# Reshaping a nanobody against UPF0250 protein B1C78_07980

The target is the bacterial UPF0250 protein B1C78_07980.

Target sequence: MSDEGIMQFPCRFPLKVMGPAVPEFSERVAEIVERHAPGTPDDAYSRRPSSGGRYLAITVVVEARSQAQLDALYRELNACELVTMVL

Starting nanobody, numbered sequentially along the chain: QVQLQESGGGLVQPGGSLRLSCAASGFTFEYYGMSWVRQAPGEGREWVSSINLFTGRTWYADSVKGRFTIARDNVKNTLYLLMDSLKSDDTAVYYCAKGGAFWDDDAVHYWGQGTQVTVSS

The predicted pose of the binder on its target:
């Protein structure tokens, strides 16, 4: 990833999102990602629970094709009530 | 790329106040969670506070709740920690972190170099 002012698209972009360790969180993240980056394969996802097990960090490597796509993705993730924060 | 620079640390008396700042660059600031983490001499890192920069939602460790306030300025890409009613137990190097979920350190992507806070008579 180079400077933010000169984005090089398409690129592989690692998106990392945190929320409660419940199935609905994983499902909502997958729905949002599919809406903005259709066809993201299952093996692009990895999941890591917190040490106490209450939270889940999901990493998904998406193919980012424009800054507008990434902006829309981030805004929808942050608008989702099950998303605690983007990392 | 990602750069985090803490400032505002120093020597302060018990009961005193300080404001720490963290200047951030190299990423779209408002999209992310950020945290303050501290490390006292000879101890592990202790999570202090986190904020969702998009929503403004905040979280605090029990040890600082009611005394510390995390804040942001999304125009200046700056994270703050307002520390009131400081105690000797607050003496530590304070780090600004991109990520740093309130449950463990493994979520931290980037750390600043830290700023020393010393609370003593």
């Amino acid at each position: 990833m180079s400077d933010e002012g000169i984005m090089q698209f398409p690129c592989r972009f690692p998106l990392k999102v945190m929320g409660p360790a419940v199935p609905e969180f994983s499902e909502r993240v997958a729905e949002i990602v599919e809406r903005h980056a259709p066809g993201t394969p299952d093996d692009a996802y990895s999941r890591r629970p917190s040490s106490g097990g209450r939270y889940l960090a999901i990493t998904v490597v998406v193919e980012a094709r424009s800054q507008a796509q990434l902006d829309a993705l981030y805004r929808e993730l942050n608008a989702c009530e099950l998303v605690t924060m983007v990392l | 790329q990602v750069q985090l620079q803490e400032s505002g640390g120093g020597l302060v008396q018990p009961g005193g106040s300080l404001r720490l700042s963290c200047a951030a660059s190299g990423f779209t600031f408002e999209y992310y969670g950020m945290s303050w983490v501290r490390q006292a001499p000879g101890e592990g890192r202790e999570w202090v506070s986190s904020i969702n920069l998009f929503t403004g939602r905040t979280w605090y460790a029990d040890s600082v709740k009611g005394r510390f306030t995390i804040a942001r300025d999304n125009v200046k890409n700056t994270l703050y920690l307002l520390m009131d009613s400081l105690k000797s137990d607050d003496t530590a190097v304070y780090y600004c972190a991109k990520g740093g979920a309130f449950w463990d350190d493994d979520a931290v992507h980037y750390w600043g170099q830290g700023t020393q806070v010393t609370v003593s008579s």

All structures and binding outcomes here are computed predictions, so experiments might show something different.

## Mutant 1: Asn52 and Asp106

The variant with methionine in place of both Asn52 and Asp106 is predicted to bind far worse than its parent, the starting nanobody. In the parent, Asn52 hydrogen-bonds to the backbone of target Thr84 and rests against target Met85, while Asp106 forms a salt bridge with target Arg48. Methionine can reproduce neither polar interaction, a plausible cause, although the mutant cannot be placed reliably on the target.

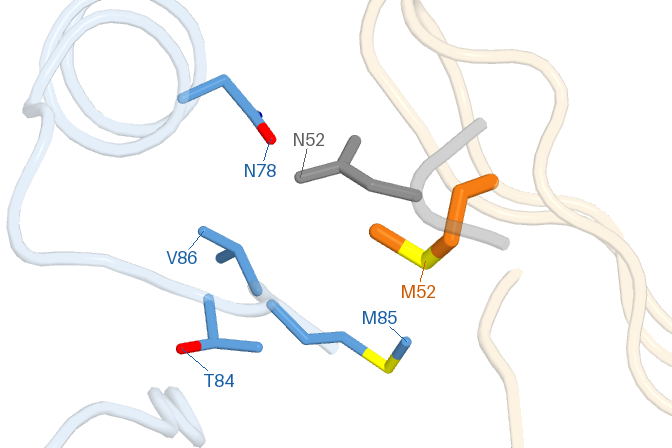
Methionine in place of Asn52 near target Asn78, Thr84 and Met85, with the old side chain gray, the new one orange and target residues blue. Here and below, any dashes link polar atoms that lie close in one sampled model; the text goes by what most predictions agree on, which may be fewer bonds.

## Mutant 2: Trp103

With aspartate in place of Trp103, the modelled complex stays about as strong as before. The tryptophan lies against target Met18, Ser50 and Tyr55; aspartate instead pairs with target Lys16 and Arg48. The nanobody shifts, gaining contacts through Gln1, Val2 and Thr28 but losing some through Tyr31 and Tyr32. Gains and losses appear to cancel, and the parent stays.

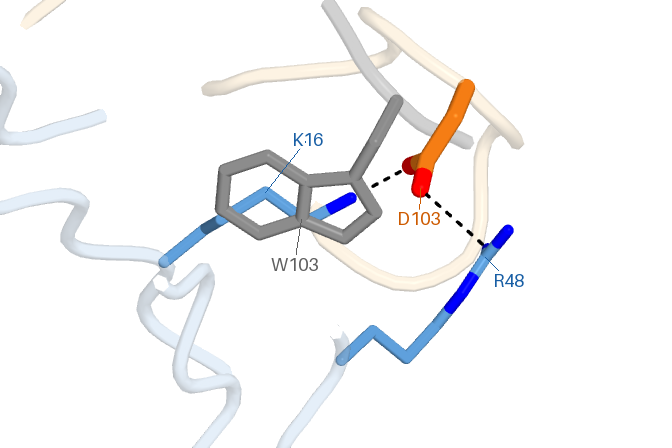
Aspartate in place of Trp103 near target Lys16 and Arg48, with the parent overlaid on the new pose.

## Mutant 3: Tyr31, Phe54 and Asp104

As a result of glutamine in place of Tyr31, tryptophan in place of Phe54 and valine in place of Asp104, much predicted affinity is lost. The parent's Tyr31 hydrogen-bonds to target Asp71 and leans on target Tyr74, while Phe54 covers target Arg75 and Asn78. Asp104 makes only glancing contact. Disturbing the two rings may explain the loss, but no dependable pose confirms it.

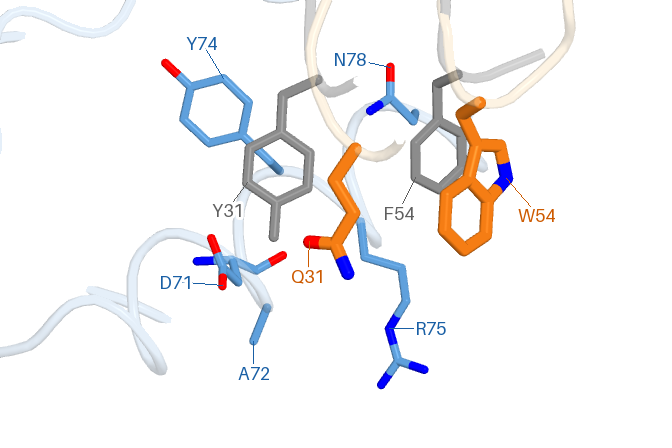
Glutamine in place of Tyr31 and tryptophan in place of Phe54, near target Asp71, Tyr74, Arg75 and Asn78.

## Mutant 4: Tyr32 and Ile51

The variant with serine in place of Tyr32 and leucine in place of Ile51 is dropped, with far worse predicted binding. Tyr32 hydrogen-bonds to target Tyr74 and nestles against target Val86 and Leu87, whereas the short serine only brushes Val86. The nanobody's Phe102 and Trp103 also lose some packing. Position 51 grazes target Met85 either way, so the missing tyrosine is the likelier cause.

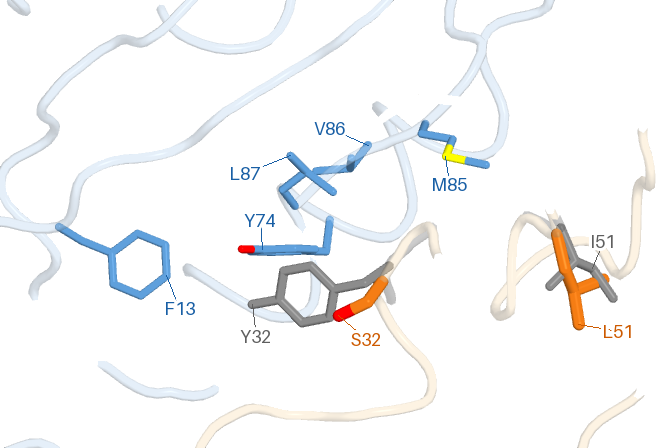
Serine in place of Tyr32 and leucine in place of Ile51, near target Tyr74, Met85, Val86 and Leu87.

## Mutant 5: Phe27, Phe54 and Trp59

Owing to asparagine in place of Phe27, arginine in place of Phe54 and glutamine in place of Trp59, the modelled complex weakens sharply. In the parent, Phe27 has no lasting target contact, but Trp59 covers target Thr84 and Met85. Glutamine offers less nonpolar surface there, and the new arginine could repel target Arg75. The mutant's position is too uncertain to check either idea.

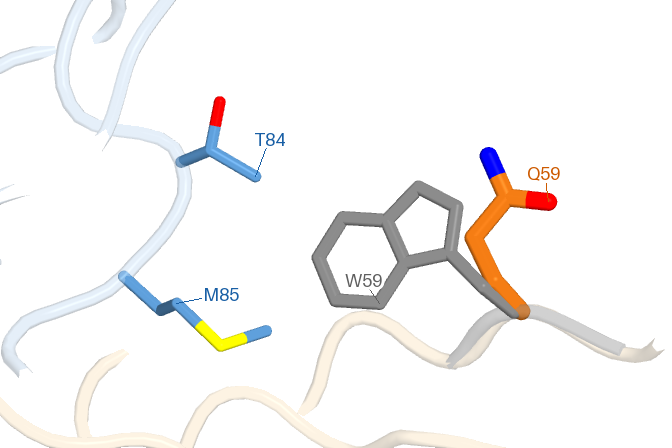
Glutamine in place of Trp59 near target Thr84 and Met85, with the mutant overlaid on the parent's pose.

## Mutant 6: Gly26, Tyr32 and Phe102

As a result of arginine in place of Gly26, glutamine in place of Tyr32 and isoleucine in place of Phe102, predicted affinity falls steeply. No clear binding arrangement emerges. Gly26 has no regular target partner, but Tyr32 is closely engaged and Phe102 sits against target Met18, Tyr55 and Thr84. Removing both rings probably sacrifices too much packing.

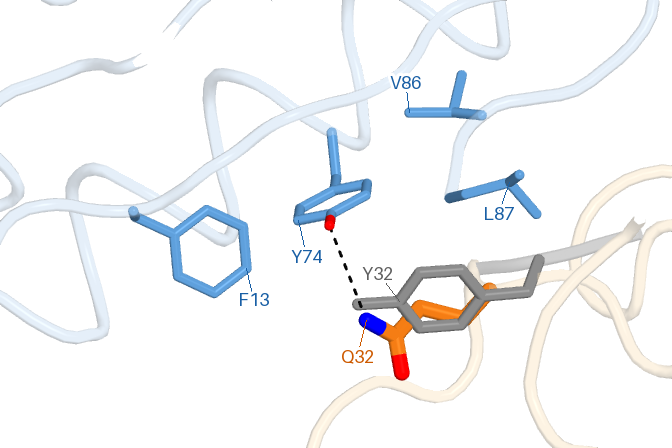
Glutamine in place of Tyr32, near target Tyr74, Val86 and Leu87.

## Mutant 7: Gly100 and Ala101

The variant with alanine in place of Gly100 and proline in place of Ala101 is a keeper, predicted to bind better. Ala100 gains packing against target Met85, while position 101 still has no persistent contact. Both substitutions restrict backbone motion, so they may also steady CDR3, the third binding loop. Their contributions cannot be separated, and both pass into the new parent.

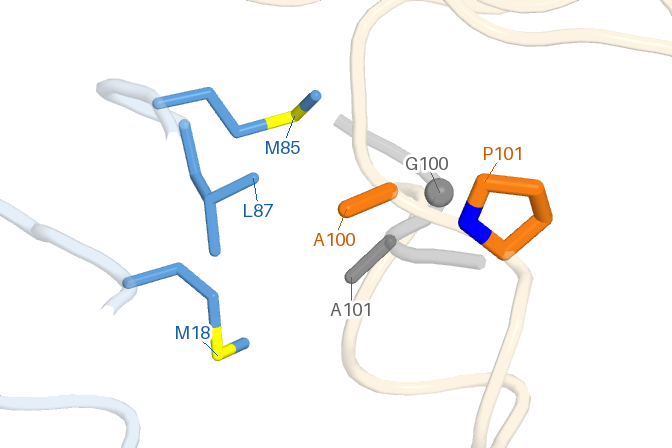
Alanine in place of Gly100 and proline in place of Ala101, near target Met18, Met85 and Leu87.

## Mutant 8: Tyr31 and Phe54

Owing to serine in place of both Tyr31 and Phe54, the complex is predicted to weaken greatly. The parent's two rings lie along the target's helical stretch from Asp71 to Asn78. Serine has a hydroxyl but probably lacks the reach and surface to stand in for either, though the model offers no trustworthy pose to inspect.

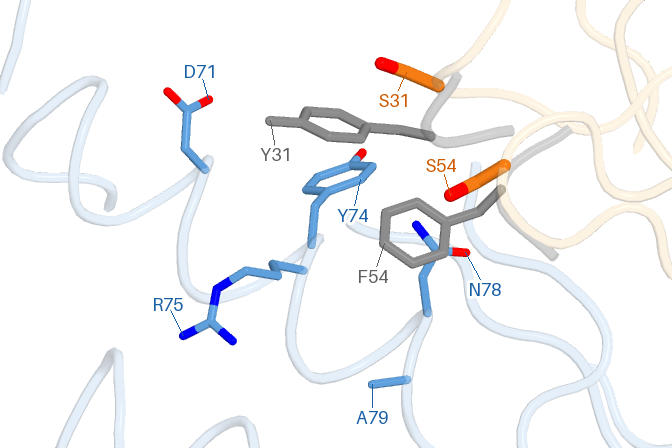
Serine in place of Tyr31 and Phe54, near target Asp71, Tyr74, Arg75 and Asn78.

## Mutant 9: Phe54

As a result of glycine in place of Phe54, computed affinity drops heavily. Packing against target Arg75 and Asn78 disappears. So do the hydrogen bond from Tyr31's backbone to target Asn78 and a salt bridge that this parent's Asp104 makes with target Arg48. This lone substitution isolates the importance of Phe54, which seems to help seat other parts of the interface too.

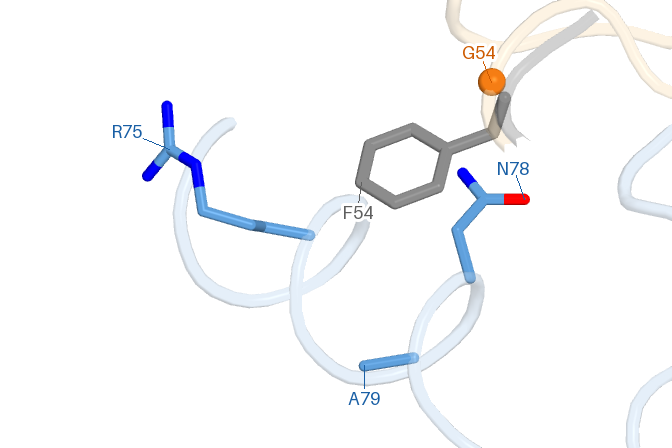
Glycine in place of Phe54, near target Arg75 and Asn78.

## Mutant 10: Trp59, Trp103 and Asp106

The variant with tyrosine in place of both Trp59 and Trp103, and asparagine in place of Asp106, shows no real gain or loss in predicted binding. Tyr59 keeps the packing against target Thr84 and Met85, as Tyr103 does against target Met18 and Tyr55, suggesting that smaller rings suffice. Position 106 gives up only faint contacts, and the nanobody's His109 settles against target Leu87. The parent is retained.

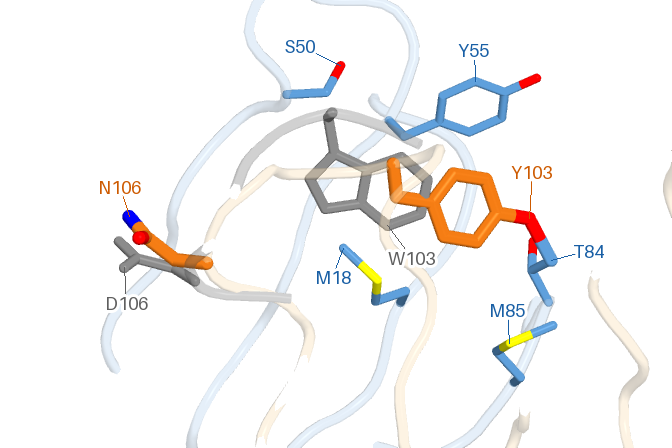
Tyrosine in place of Trp103 and asparagine in place of Asp106, with target Met18, Ser50 and Tyr55 and the parent overlaid on the new pose.

## Mutant 11: Trp59 and Asp106

Owing to asparagine in place of Trp59 and tryptophan in place of Asp106, the modelled complex weakens. Neither new residue holds a target contact, and Asp104 loses its salt bridge to target Arg48. Since tyrosine preserves the packing against target Thr84 and Met85 and asparagine does not, position 59 appears to prefer an aromatic ring.

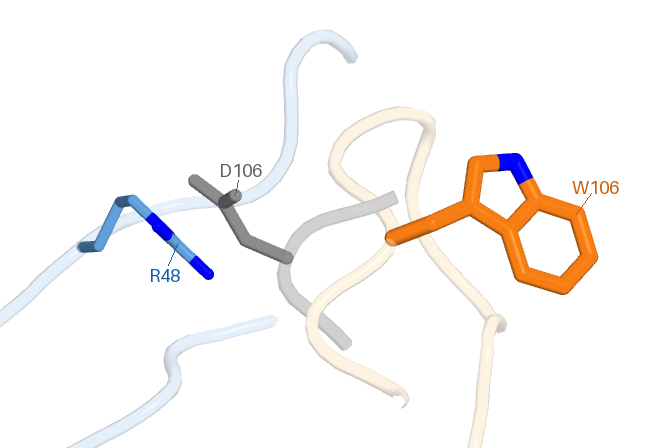
Tryptophan in place of Asp106, near target Arg48.

## Mutant 12: Thr55 and Ala100

As a result of serine in place of Thr55 and tyrosine in place of Ala100, much of the expected affinity is lost. Thr55 only skims target Asn78, whereas Ala100 already sits against target Met85, where a large ring may not fit. Crowding remains an inference, because the mutant's placement is unresolved.

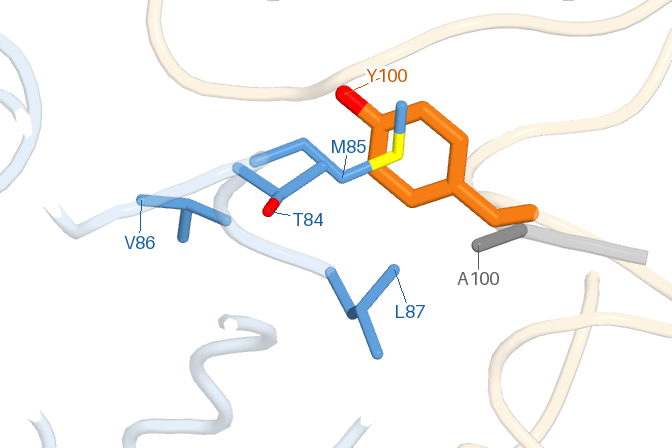
Tyrosine in place of Ala100 near target Thr84 through Leu87, with the mutant overlaid on the parent's pose.

## Mutant 13: His109

The variant with glutamate in place of His109 is predicted to bind better and becomes the parent. The histidine has no steady partner in the outgoing parent, but glutamate forms a salt bridge with target Lys16. With no other substitution involved, this pairing of opposite charges is the likely source of the gain.

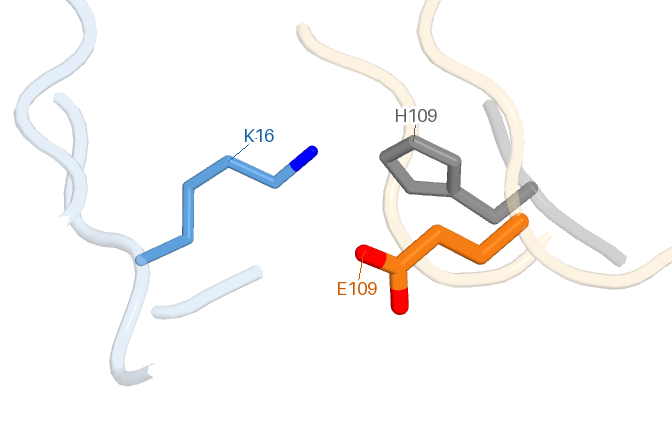
Glutamate in place of His109, near target Lys16.

## Mutant 14: Tyr31, Phe54 and Ala100

Owing to isoleucine in place of Tyr31 and histidine in place of both Phe54 and Ala100, the predicted complex becomes far weaker. Isoleucine cannot supply tyrosine's hydrogen bond to target Asp71. Histidine is more polar than the phenylalanine resting on target Asn78, and much bulkier than the alanine beside target Leu87. Without a reliable pose, any of these could be responsible.

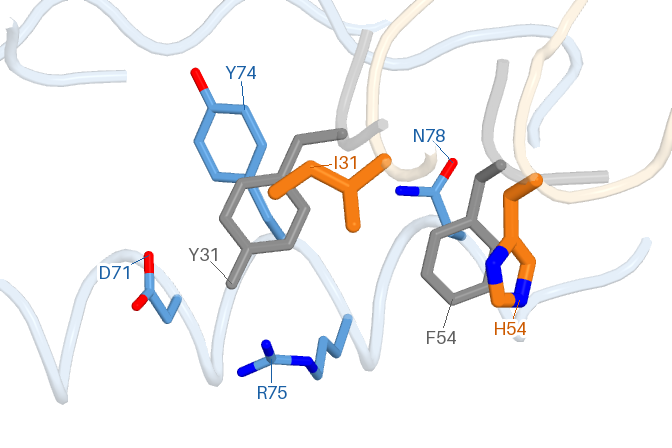
Isoleucine in place of Tyr31 and histidine in place of Phe54, near target Asp71, Tyr74 and Asn78.

## Mutant 15: Phe54 and Ala100

As a result of valine in place of Phe54 and asparagine in place of Ala100, predicted affinity plunges. Valine is hydrophobic but may be too short to cover target Asn78, and asparagine again enlarges position 100. The bound arrangement is uncertain, so both explanations are tentative.

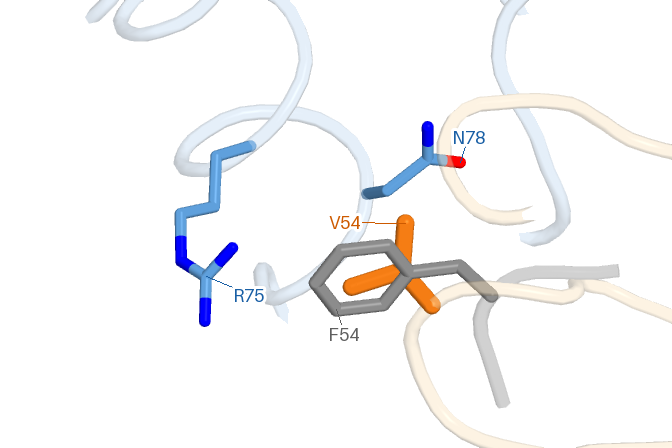
Valine in place of Phe54, near target Arg75 and Asn78.

## Mutant 16: Gly99, Trp103 and Asp104

The variant with histidine in place of Gly99, serine in place of Trp103 and glutamate in place of Asp104 is discarded, with far worse computed binding and no convincing pose. Histidine might crowd target Lys16 and Leu87, which Gly99 just brushes. Serine removes a ring without offering the charge that aspartate supplies in mutant 2. Glutamate stays negative, but its extra length could disturb the salt bridge to target Arg48.

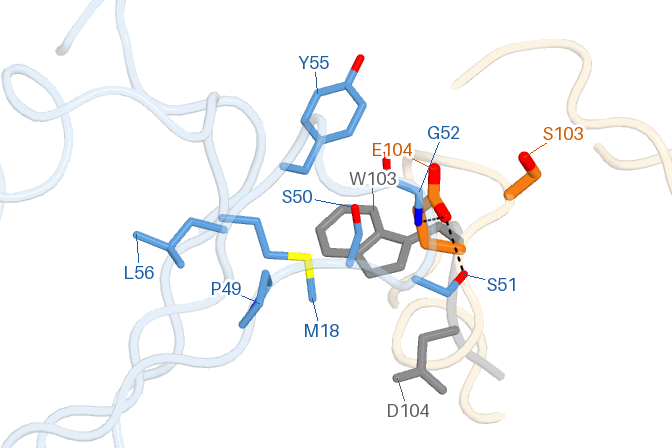
Serine in place of Trp103 and glutamate in place of Asp104, near target Met18, Ser50, Ser51 and Tyr55.

## Mutant 17: Tyr32, Gly33 and Lys98

Owing to phenylalanine in place of Tyr32, glutamine in place of Gly33 and serine in place of Lys98, the modelled complex weakens severely and its geometry becomes uncertain. Phenylalanine lacks the hydroxyl that bonds to target Tyr74. Gly33 makes a backbone-to-backbone hydrogen bond with target Val86, a close approach that a side chain could obstruct. Lys98 only grazes target Leu87.

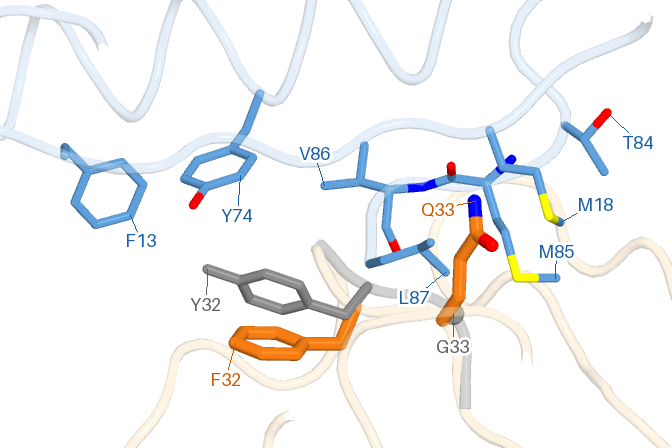
Phenylalanine in place of Tyr32 and glutamine in place of Gly33 near target Tyr74 and Val86, with the mutant overlaid on the parent's pose.

## Mutant 18: Ala100, Trp103 and Ala107

As a result of glycine in place of Ala100, aspartate in place of Trp103 and phenylalanine in place of Ala107, predicted affinity rises, and all three are kept. The pose shifts. Where Ala107 merely skims target Lys16, Phe107 settles among target Met18, Arg48, Pro49, Ser50, Tyr55, Leu56, Ala57 and Leu87, taking over the surface Trp103 vacates.

Asp103 forms a salt bridge with target Arg54, Phe102 gains packing against target Thr84, and Gly100 makes only light contacts. Covering the same patch with a different ring while adding a charge pair plausibly explains the gain, but no single substitution can take the credit.

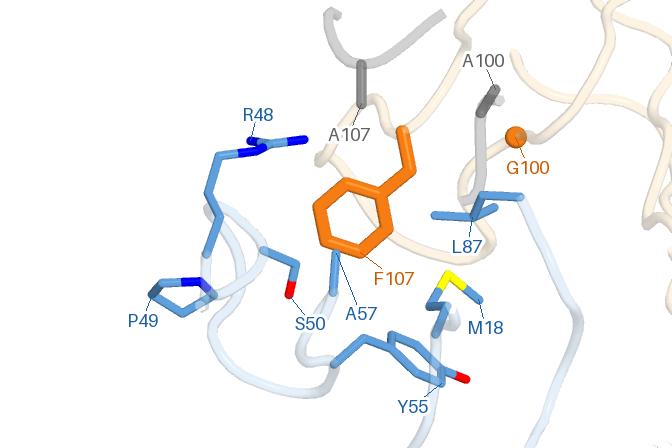
Phenylalanine in place of Ala107 and glycine in place of Ala100 near target Met18, Arg48, Tyr55 and Leu87, with the parent overlaid on the new pose.

## What this target wants from a binder

Mutant 18 is the best design overall, with a confidently modelled interface and far better predicted binding than the start. It carries Pro101, Asp103, Phe107 and Glu109.

Final sequence: QVQLQESGGGLVQPGGSLRLSCAASGFTFEYYGMSWVRQAPGEGREWVSSINLFTGRTWYADSVKGRFTIARDNVKNTLYLLMDSLKSDDTAVYYCAKGGPFDDDDFVEYWGQGTQVTVSS

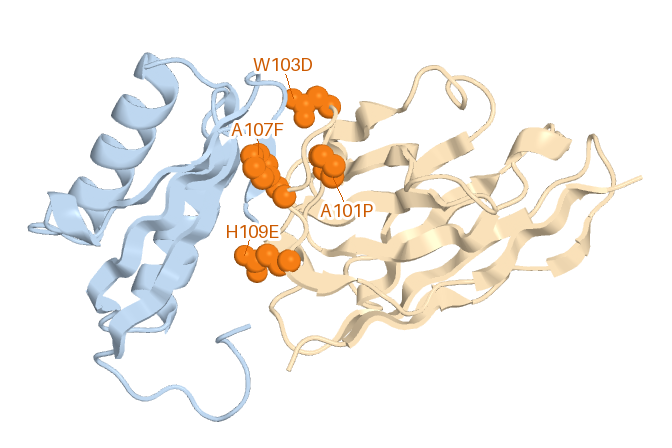
The final complex, with the target pale blue, the nanobody pale orange and side chains that differ from the start as orange spheres.

Along the target's helical face, the predictions favor aromatic binder residues: Tyr31 and Tyr32, which combine packing with hydrogen bonds to target Asp71 and Tyr74, and Phe54 over target Arg75 and Asn78. The evidence is cleanest for Phe54, the only one of these replaced alone.

Along the target's strand from Thr84 to Val86, they favor Gly33 and Asn52 for hydrogen bonds to its backbone, Phe102 for packing, and tryptophan or tyrosine at position 59.

In CDR3, they favor a ring over target Met18 and Tyr55, supplied by Phe107 in the best design, and acidic residues facing basic ones: Glu109 for target Lys16, and Asp103 for target Arg54. Context matters, since Asp103 alone brings no predicted gain to the starting nanobody.

The predictions argue against stripping rings from the helical face or putting methionine in place of polar partners. They also favor keeping binder positions 33, 99 and 100 small, though larger residues there are tested only alongside other substitutions.